# Fitting a helical minibinder to a Clostridium endoglucanase

A surface made of helices and loops, lined with aliphatic and aromatic side chains, poses a problem of fit. A binder has to cover the greasy groups without crowding them, while leaving nearby polar atoms with either water or a hydrogen-bond partner. The target here was such a site on an endoglucanase from Clostridium, and the starting design was a 67-residue minibinder that faced it with two helices.

Target sequence, possibly one domain of the enzyme: MCIDVICAAFLHISHLDDFDISFLKEYLNIETNQIVENIITIMGASCRIQYRNIISNYLSSDNQNIVDAAEEALETLDFMVQQKER

Starting binder: SSAEEIANAISKLEAAKEESEEELEEAEEALEEAEDEEEKAEIAAYISELKSLISNITQLIEFLSSQ

Structure prediction before any mutation:
Amino acid sequence: MCIDVICAAFLHISHLDDFDISFLKEYLNIETNQIVENIITIMGASCRIQYRNIISNYLSSDNQNIVDAAEEALETLDFMVQQKER
Amino acid sequence: SSAEEIANAISKLEAAKEESEEELEEAEEALEEAEDEEEKAEIAAYISELKSLISNITQLIEFLSSQ
Repeated sequence: MCIDVICAAFLHISHLDDFDISFLKEYLNIETNQIVENIITIMGASCRIQYRNIISNYLSSDNQNIVDAAEEALETLDFMVQQKER
Repeated sequence: SSAEEIANAISKLEAAKEESEEELEEAEEALEEAEDEEEKAEIAAYISELKSLISNITQLIEFLSSQ
């Protein structure tokens, strides 16, 4: 319940700066598919390469919506990281 | 507007924090009443999780307030 409120709040944040989102990892295995999609999206938008492997694990999910979210999150993460490297 | 959406998000996070604090009080009472060591360990782990969650909600409220 509470995690859905937390995920929704991240929609209003343009820049995470150094805000630690690693606690969201604990909820990937116990939340609904929609919350899992939301966490994956947040991790992709974080521009933090340490979440890439976690996101990649969801490419093999039985839920197509989760697969689609993981693909989008990886594209976003890889694009944002490449822009910083230039 | 963006400012109104942020204020609404903060309000919802404050409500979630209050609910988590109530659950923490209940868990602390349950720990005090528990007699079995395995049950005590399970409740203590849940208390630790609730404290971590409350801390993260508090930090997110502060971060949103600075936006």

All structures and binding effects below were computed, and would need experiments to confirm them. Each mutant was compared with the baseline, the best design up to that point. Residues belong to the binder unless identified as the target's.

## The hydrophobic face

The first mutant combined I6L and L60F. Ile6 had grazed target His12, while Leu60 lay against target Phe10 and Phe19. The result was a large predicted loss. The binder could no longer be placed with confidence, so there were no new contacts to read. A rigid ring at position 60 may have crowded the target's aromatic pair, though neither substitution was tested alone.

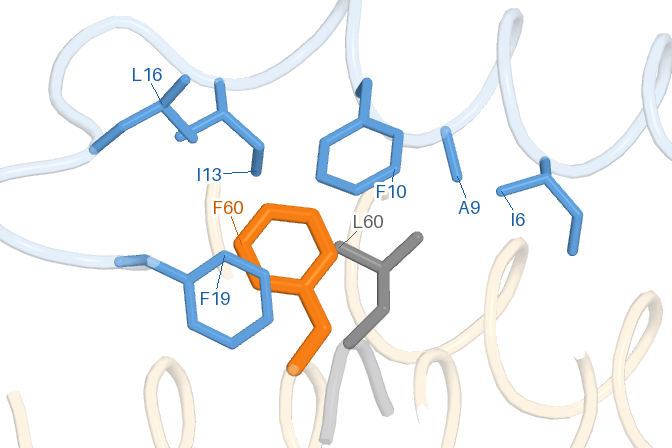
L60F near target Phe10, Ile13 and Phe19, with the old side chain in gray, the new one in orange and target residues in blue. Throughout, dashed lines are the polar contacts of just the one model drawn; the description keeps to bonds found in a majority of the models.

Next came L13F, L53K, I57V and Q59R. Leu13 had covered target Val5, Ile6 and Ala9; Leu53, Ile57 and Gln59 had met target Cys2, Ile6 and Phe19, respectively. The set was predicted to be very harmful, and no reliable pose emerged. Added bulk at 13 or new positive charge beside nonpolar groups could have been responsible.

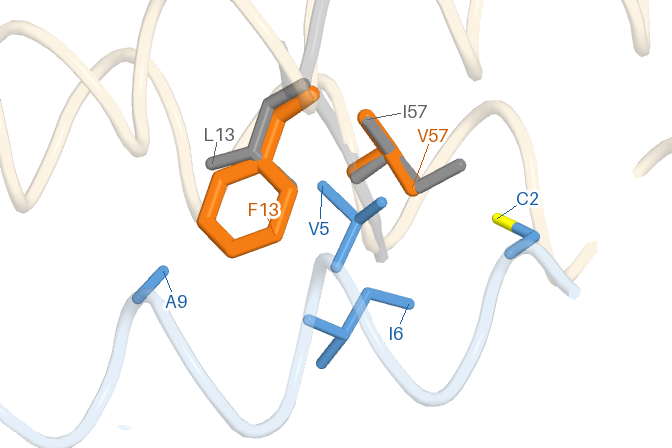
L13F and I57V, overlaid on the baseline pose, near target Cys2, Val5, Ile6 and Ala9.

A16S, E19V, L60F and F63W were made together. Ala16 had rested on target Cys2, and Glu19 had no regular partner. Leu60 had touched target Phe10 and Phe19, and Phe63 target Ile13, Leu16 and Phe19. A heavy predicted loss followed, again without a trustworthy pose. Enlarging both 60 and 63, which sit about a helical turn apart, may have overfilled their shared patch.

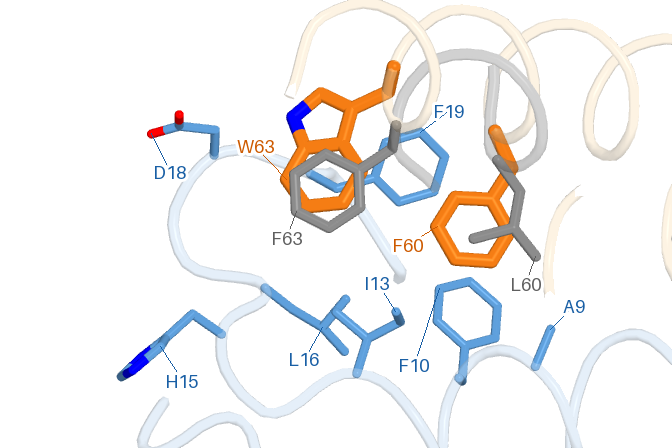
F63W and L60F beside target Phe10, Ile13, Leu16 and Phe19.

## The first helix and its neighbors

E4A replaced a glutamate that made no lasting contact with the target. It was predicted to be helpful, and this mutant became the baseline. Ala4 also stayed clear of the target, but Ser1 gained a hydrogen bond to target His12. Alanine favors helices, so it may have acted indirectly by settling the binder's N-terminal end.

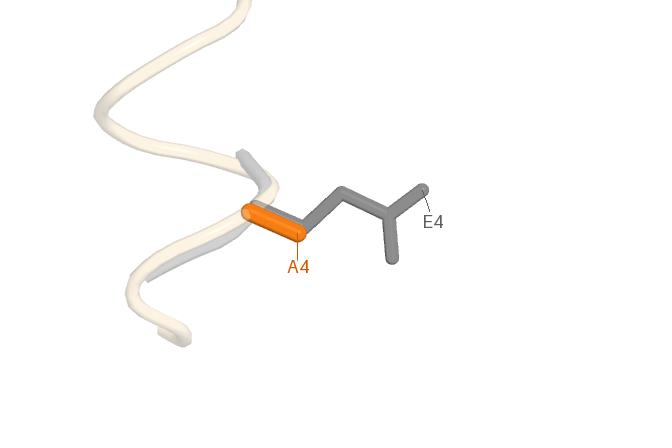
E4A, with no target residue close enough to be drawn.

The next mutant carried A9T, A16I, L60W and F63L. Ala9 had faced target Ala9, and Ala16 target Cys2. Leu60, now also reaching target Ile6, had shared the patch around target Phe19 with Phe63. The predicted loss was large, and the binder's position became uncertain. Branched side chains in place of two close-lying alanines could have held the helix off the target, although the changes at 60 and 63 were equally suspect.

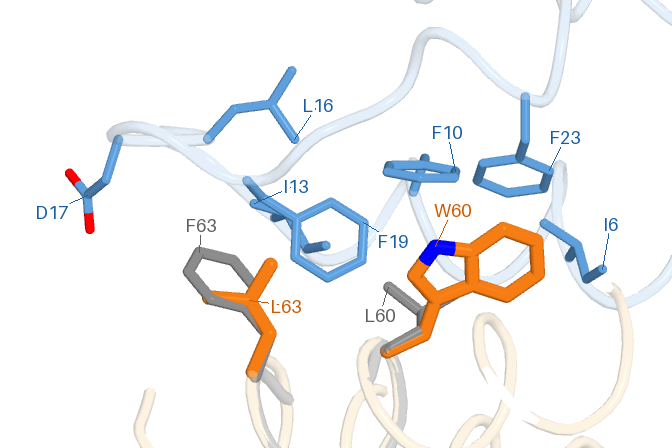
L60W and F63L, overlaid on the baseline pose, near target Ile6, Phe10, Leu16 and Phe19.

A16M changed only the alanine lying against target Cys2. It was predicted to be severely harmful and left no dependable pose. Methionine is nonpolar and flexible, so the likeliest explanation was a simple lack of room for a long side chain.

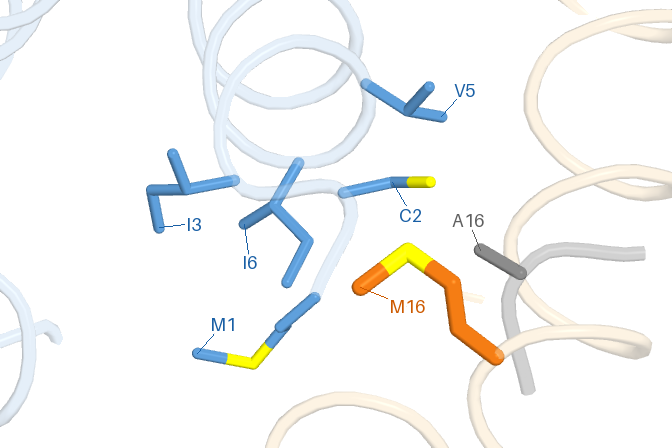
A16M near target Met1, Cys2, Val5 and Ile6.

## The second helix and the aromatic residues opposite it

N56H altered an asparagine that leaned on target Phe23. This brought a predicted loss. His56 still touched the same ring, so the contacts did not explain the difference; the small amide may simply have fitted better than an imidazole.

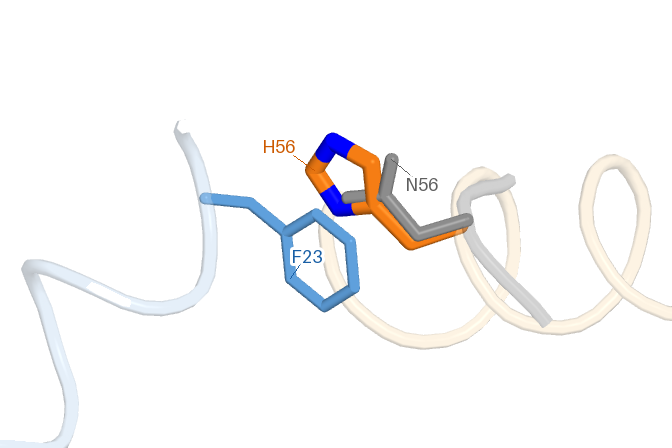
N56H beside target Phe23.

A16Y was then combined with L60V, F63M and L64F. These replaced the alanine at target Cys2, the leucine and phenylalanine around target Phe19, and the leucine at target Ile13. Together they were predicted to be very harmful, with no credible pose. If methionine had been too large at 16, tyrosine probably was too, though the reshaped second helix may have contributed.

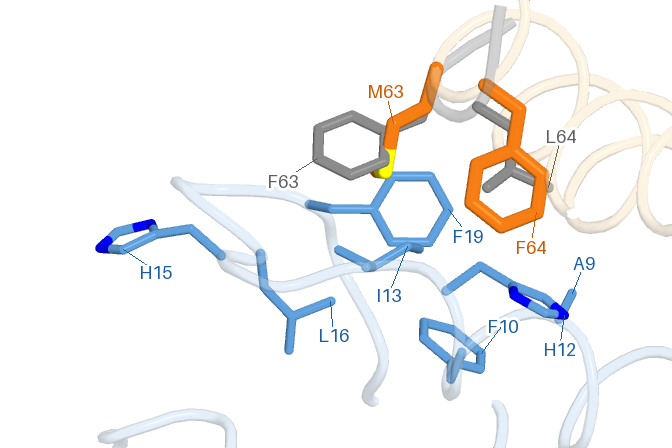
F63M and L64F, overlaid on the baseline pose, near target Phe10, Ile13, Leu16 and Phe19.

E49L replaced a glutamate that only brushed target Met1 and Tyr27. The outcome was a large predicted loss. Leu49 did settle against target Met1, but at the far end Ser1 and Glu5 lost their packing with target His12, and the Ser1 hydrogen bond moved to that residue's backbone. The local nonpolar contact seemed to come at the expense of the fit elsewhere.

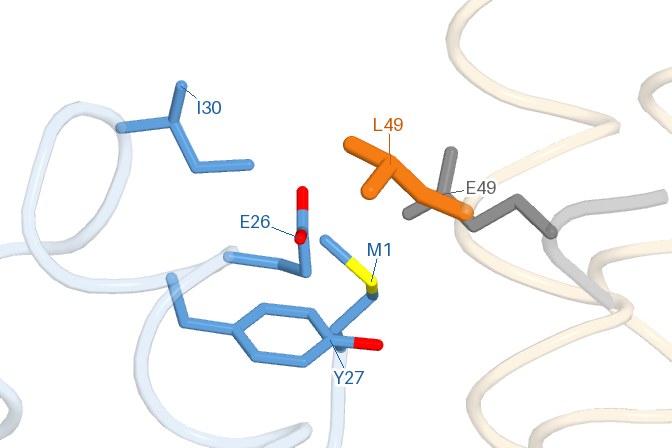
E49L near target Met1, Glu26, Tyr27 and Ile30.

The following mutant paired E49L, at the same lightly touching glutamate, with S66K, at a serine without a steady partner. It too was predicted to be strongly harmful. Leu49 and Tyr46 met target Met1 and Leu53 reached target Ile6, while Lys66 found no partner. Ser1 and Glu5 again lost their hold on target His12, which suggested the same trade between the two ends.

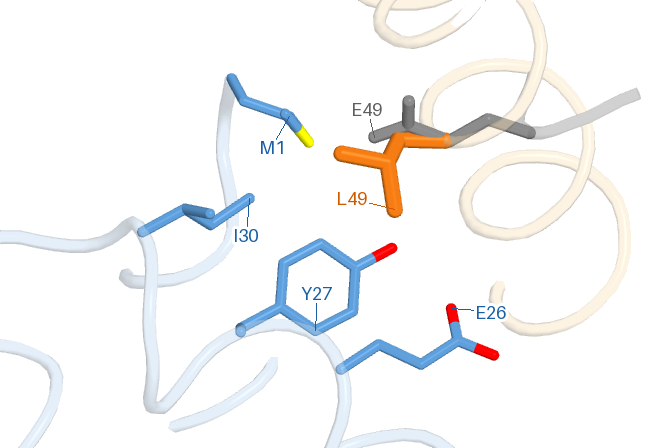
E49L in the mutant with S66K, near target Met1, Tyr27 and Ile30.

## Around target Val5, Ile6 and Phe19

I6A, A9G, L60R and F63L came as a group. Ile6 had skimmed target His12, Ala9 had met target Ala9, and Leu60 and Phe63 had covered the patch around target Phe19. A steep predicted loss resulted, and the pose could not be trusted. Glycine tends to loosen helices and arginine would have brought charge into a greasy patch, either of which could have mattered.

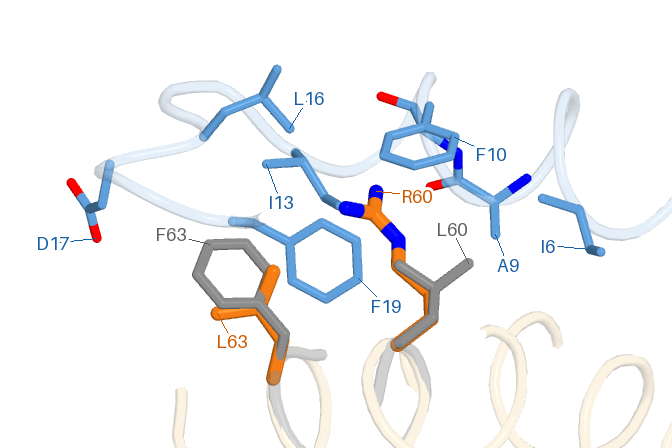
L60R and F63L, overlaid on the baseline pose, near target Ile6, Phe10, Leu16 and Phe19.

K12D and I57A changed a lysine at the fringe of target Val5 and an isoleucine resting on target Ile6. The pair gave a predicted gain and joined E4A in the baseline. Both new residues kept those partners. In addition, Ala16 reached target Val5, Leu53 reached target Ile3, and Ser1 formed a hydrogen bond to the backbone of target His12. Shorter side chains may have let the helices sit closer, but the credit could not be divided.

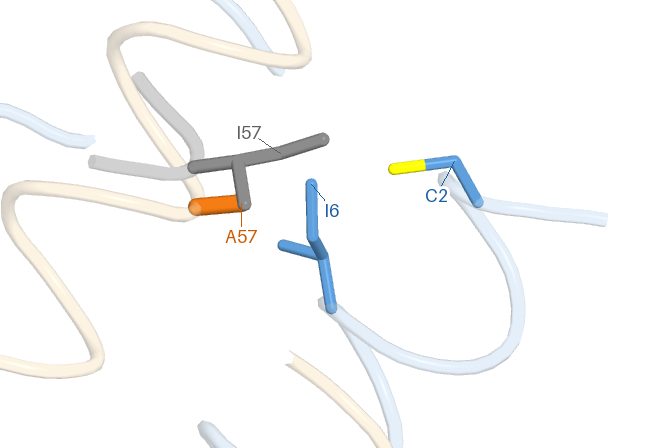
I57A beside target Cys2 and Ile6.

F63L and L64Y addressed the binder's C-terminal end, where Phe63 had spanned target Ile13, Leu16, Asp17 and Phe19, and Leu64 had touched target Ile13. The predicted loss was large. Tyr64 maintained that contact, whereas Leu63 no longer reached target Ile13. Leucine probably covered this broad patch less fully than the ring had, though the tyrosine may have carried its own cost.

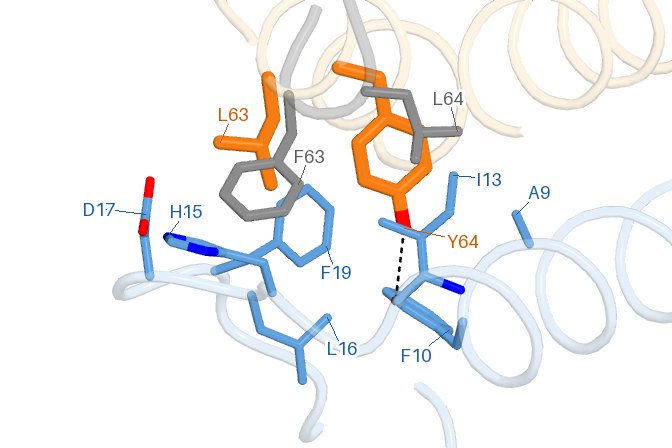
F63L and L64Y near target Ile13, Leu16, Asp17 and Phe19.

D12V replaced the recently introduced aspartate, which lay just within reach of target Val5. It was predicted to be very harmful, and confidence in the pose vanished. Such a faint contact did little to explain this. Valine's branching next to the backbone may have disturbed the helix or crowded the target, outweighing any benefit of a nonpolar neighbor.

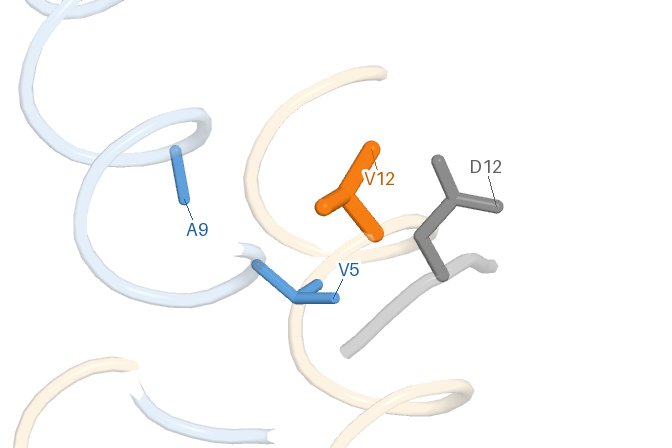
D12V near target Val5 and Ala9.

Another mutant brought together I6M, E19P, L53F and N56H. Ile6 and Glu19 had no stable partners by then, Leu53 had touched target Cys2, Ile3 and Tyr27, and Asn56 target Phe23. A large predicted loss ensued. Met6 and Pro19 stayed unengaged and His56 remained at target Phe23. Phe53 kept target Cys2 but exchanged target Ile3 and Tyr27 for Ile6, and Leu13 lost target Ala9. Proline may have distorted the first helix, and N56H had already been unfavorable alone.

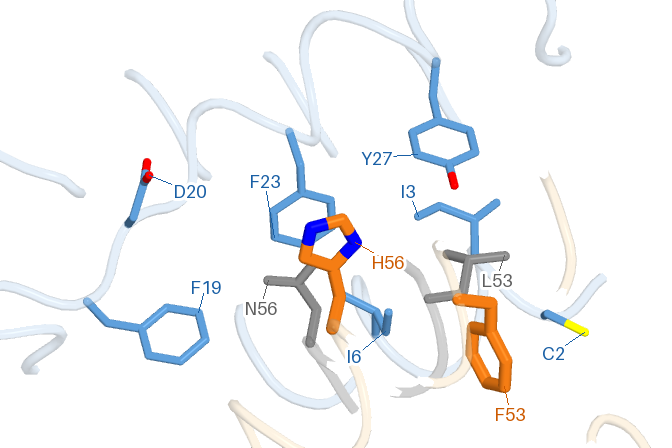
L53F and N56H near target Cys2, Ile3, Ile6, Phe23 and Tyr27.

D12E, L13N, L60T and F63Y followed. Asp12 had bordered target Val5, Leu13 had covered target Val5, Ile6 and Ala9, and Leu60 and Phe63 had lain around target Phe19. The combination was predicted to be highly harmful and gave no convincing pose. Polar groups at 13, 60 and 63 would probably have had to shed water without finding hydrogen-bond partners in return.

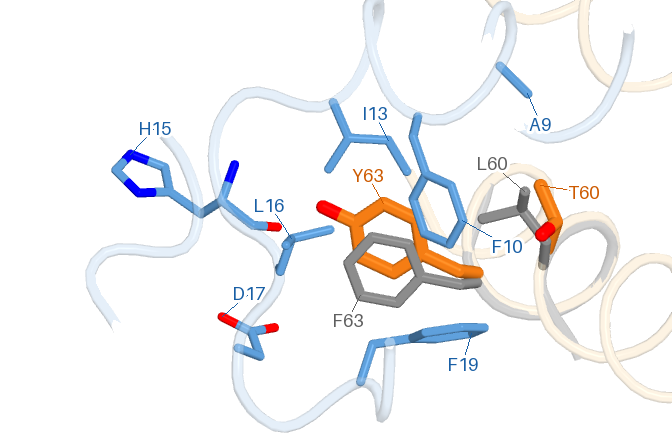
F63Y and L60T, overlaid on the baseline pose, near target Phe10, Ile13, Leu16 and Phe19.

## The edge by target Cys2 and Tyr27

E49Q removed the charge from a glutamate that now lay against target Tyr27. It was predicted to be harmful. Gln49 kept that contact and Ser1 gained a hydrogen bond to the backbone of target Ser14, but Ala9 lost target Ala9 and Phe63 lost target Ile13. A small change in seating may have loosened the distant packing.

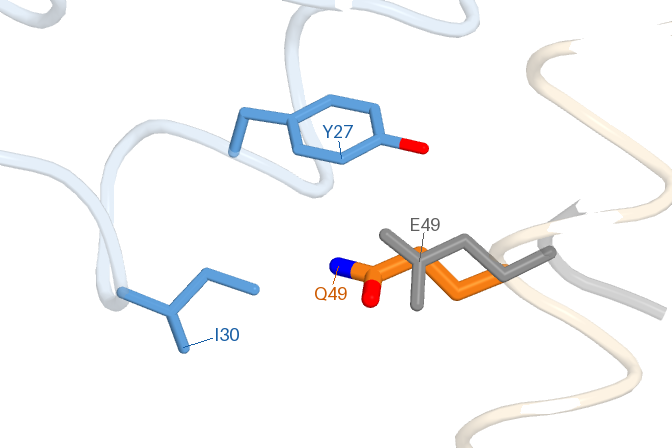
E49Q beside target Tyr27 and Ile30.

S20T and N56H changed a serine grazing target Cys2 and the asparagine at target Phe23. The mutant showed a predicted loss. Both new residues kept their partners, while Phe63 slipped away from target Ile13. N56H had been unfavorable by itself, so the effect of the threonine remained unclear.

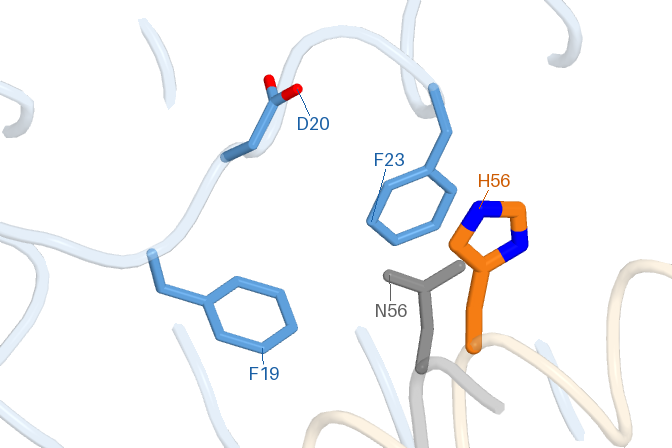
N56H near target Phe19, Asp20 and Phe23.

K17R, E49L, L53D and Q59N were introduced together. Lys17 had no consistent partner, Glu49 had touched target Tyr27, Leu53 target Cys2, Ile3 and Tyr27, and Gln59 target Phe19. The result was a predicted gain, and all four entered the baseline.

The binder shifted its pose. Asp53 formed hydrogen bonds to target Tyr27 and to the backbone of target Cys2 and Ile3. Leu49 lay across target Met1, Tyr27 and Ile30, while Arg17 and Asn59 only grazed target Cys2 and Phe19, respectively. Ser20 bonded to the backbone of target Met1. Ser1 met target Ile13 and moved its backbone hydrogen bond from target His12 to Ser14, and both Ala9 and Leu13 lost target Ala9.

Target Cys2 and Ile3 begin a helix, where backbone NH groups lack partners, so a carboxylate could plausibly have capped them. The new pose may also explain why Leu49 was accommodated here after two earlier predicted losses. Neither idea was tested in isolation.

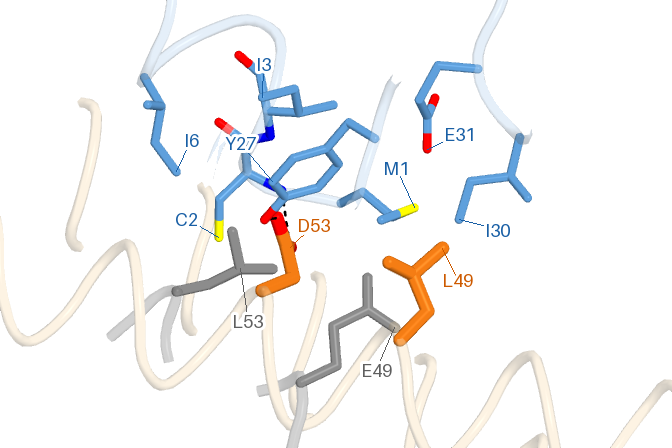
L53D and E49L near target Met1, Cys2, Ile3, Tyr27 and Ile30.

## The interface as a whole

That last mutant was the best design overall, carrying E4A, K12D, K17R, E49L, L53D, I57A and Q59N. It showed a large predicted gain over the start, and its interface was modelled with confidence.

Final binder: SSAAEIANAISDLEAAREESEEELEEAEEALEEAEDEEEKAEIAAYISLLKSDISNATNLIEFLSSQ

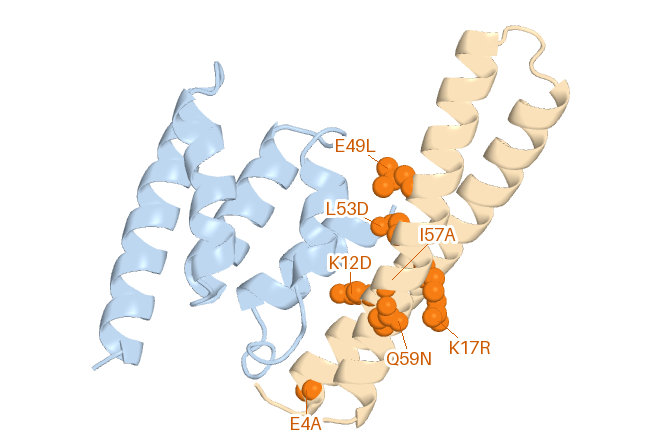
The final complex, with the target in pale blue, the binder in pale orange and side chains that differ from the start as orange spheres.

The predictions favored a closely fitted nonpolar center: Leu13 on target Val5 and Ile6, Leu60 on target Ile6, Phe10 and Phe19, and Phe63 on target Leu16 and Phe19. Every mutant that altered one of these was a large predicted loss, although none changed them singly. Near target Cys2, the favored side chains were small, with alanine at 16 and 57.

At the edge, the predictions favored short polar groups. Asp53, Ser20 and Glu23 bonded to the backbone at the target's N-terminus, and Asn56 ended up bonded to target Glu26 and Tyr27. Leucine at 49 was favored only in the shifted design containing Asp53. At the opposite end, Ser1 reached the target's loop, with alanine preferred to glutamate at nearby position 4.

The predictions argued against bulk at 16, valine at 12, histidine at 56 and, less certainly, polar or oversized replacements in the center. They also disfavored adding a nonpolar contact at one edge when it cost the fit at the other.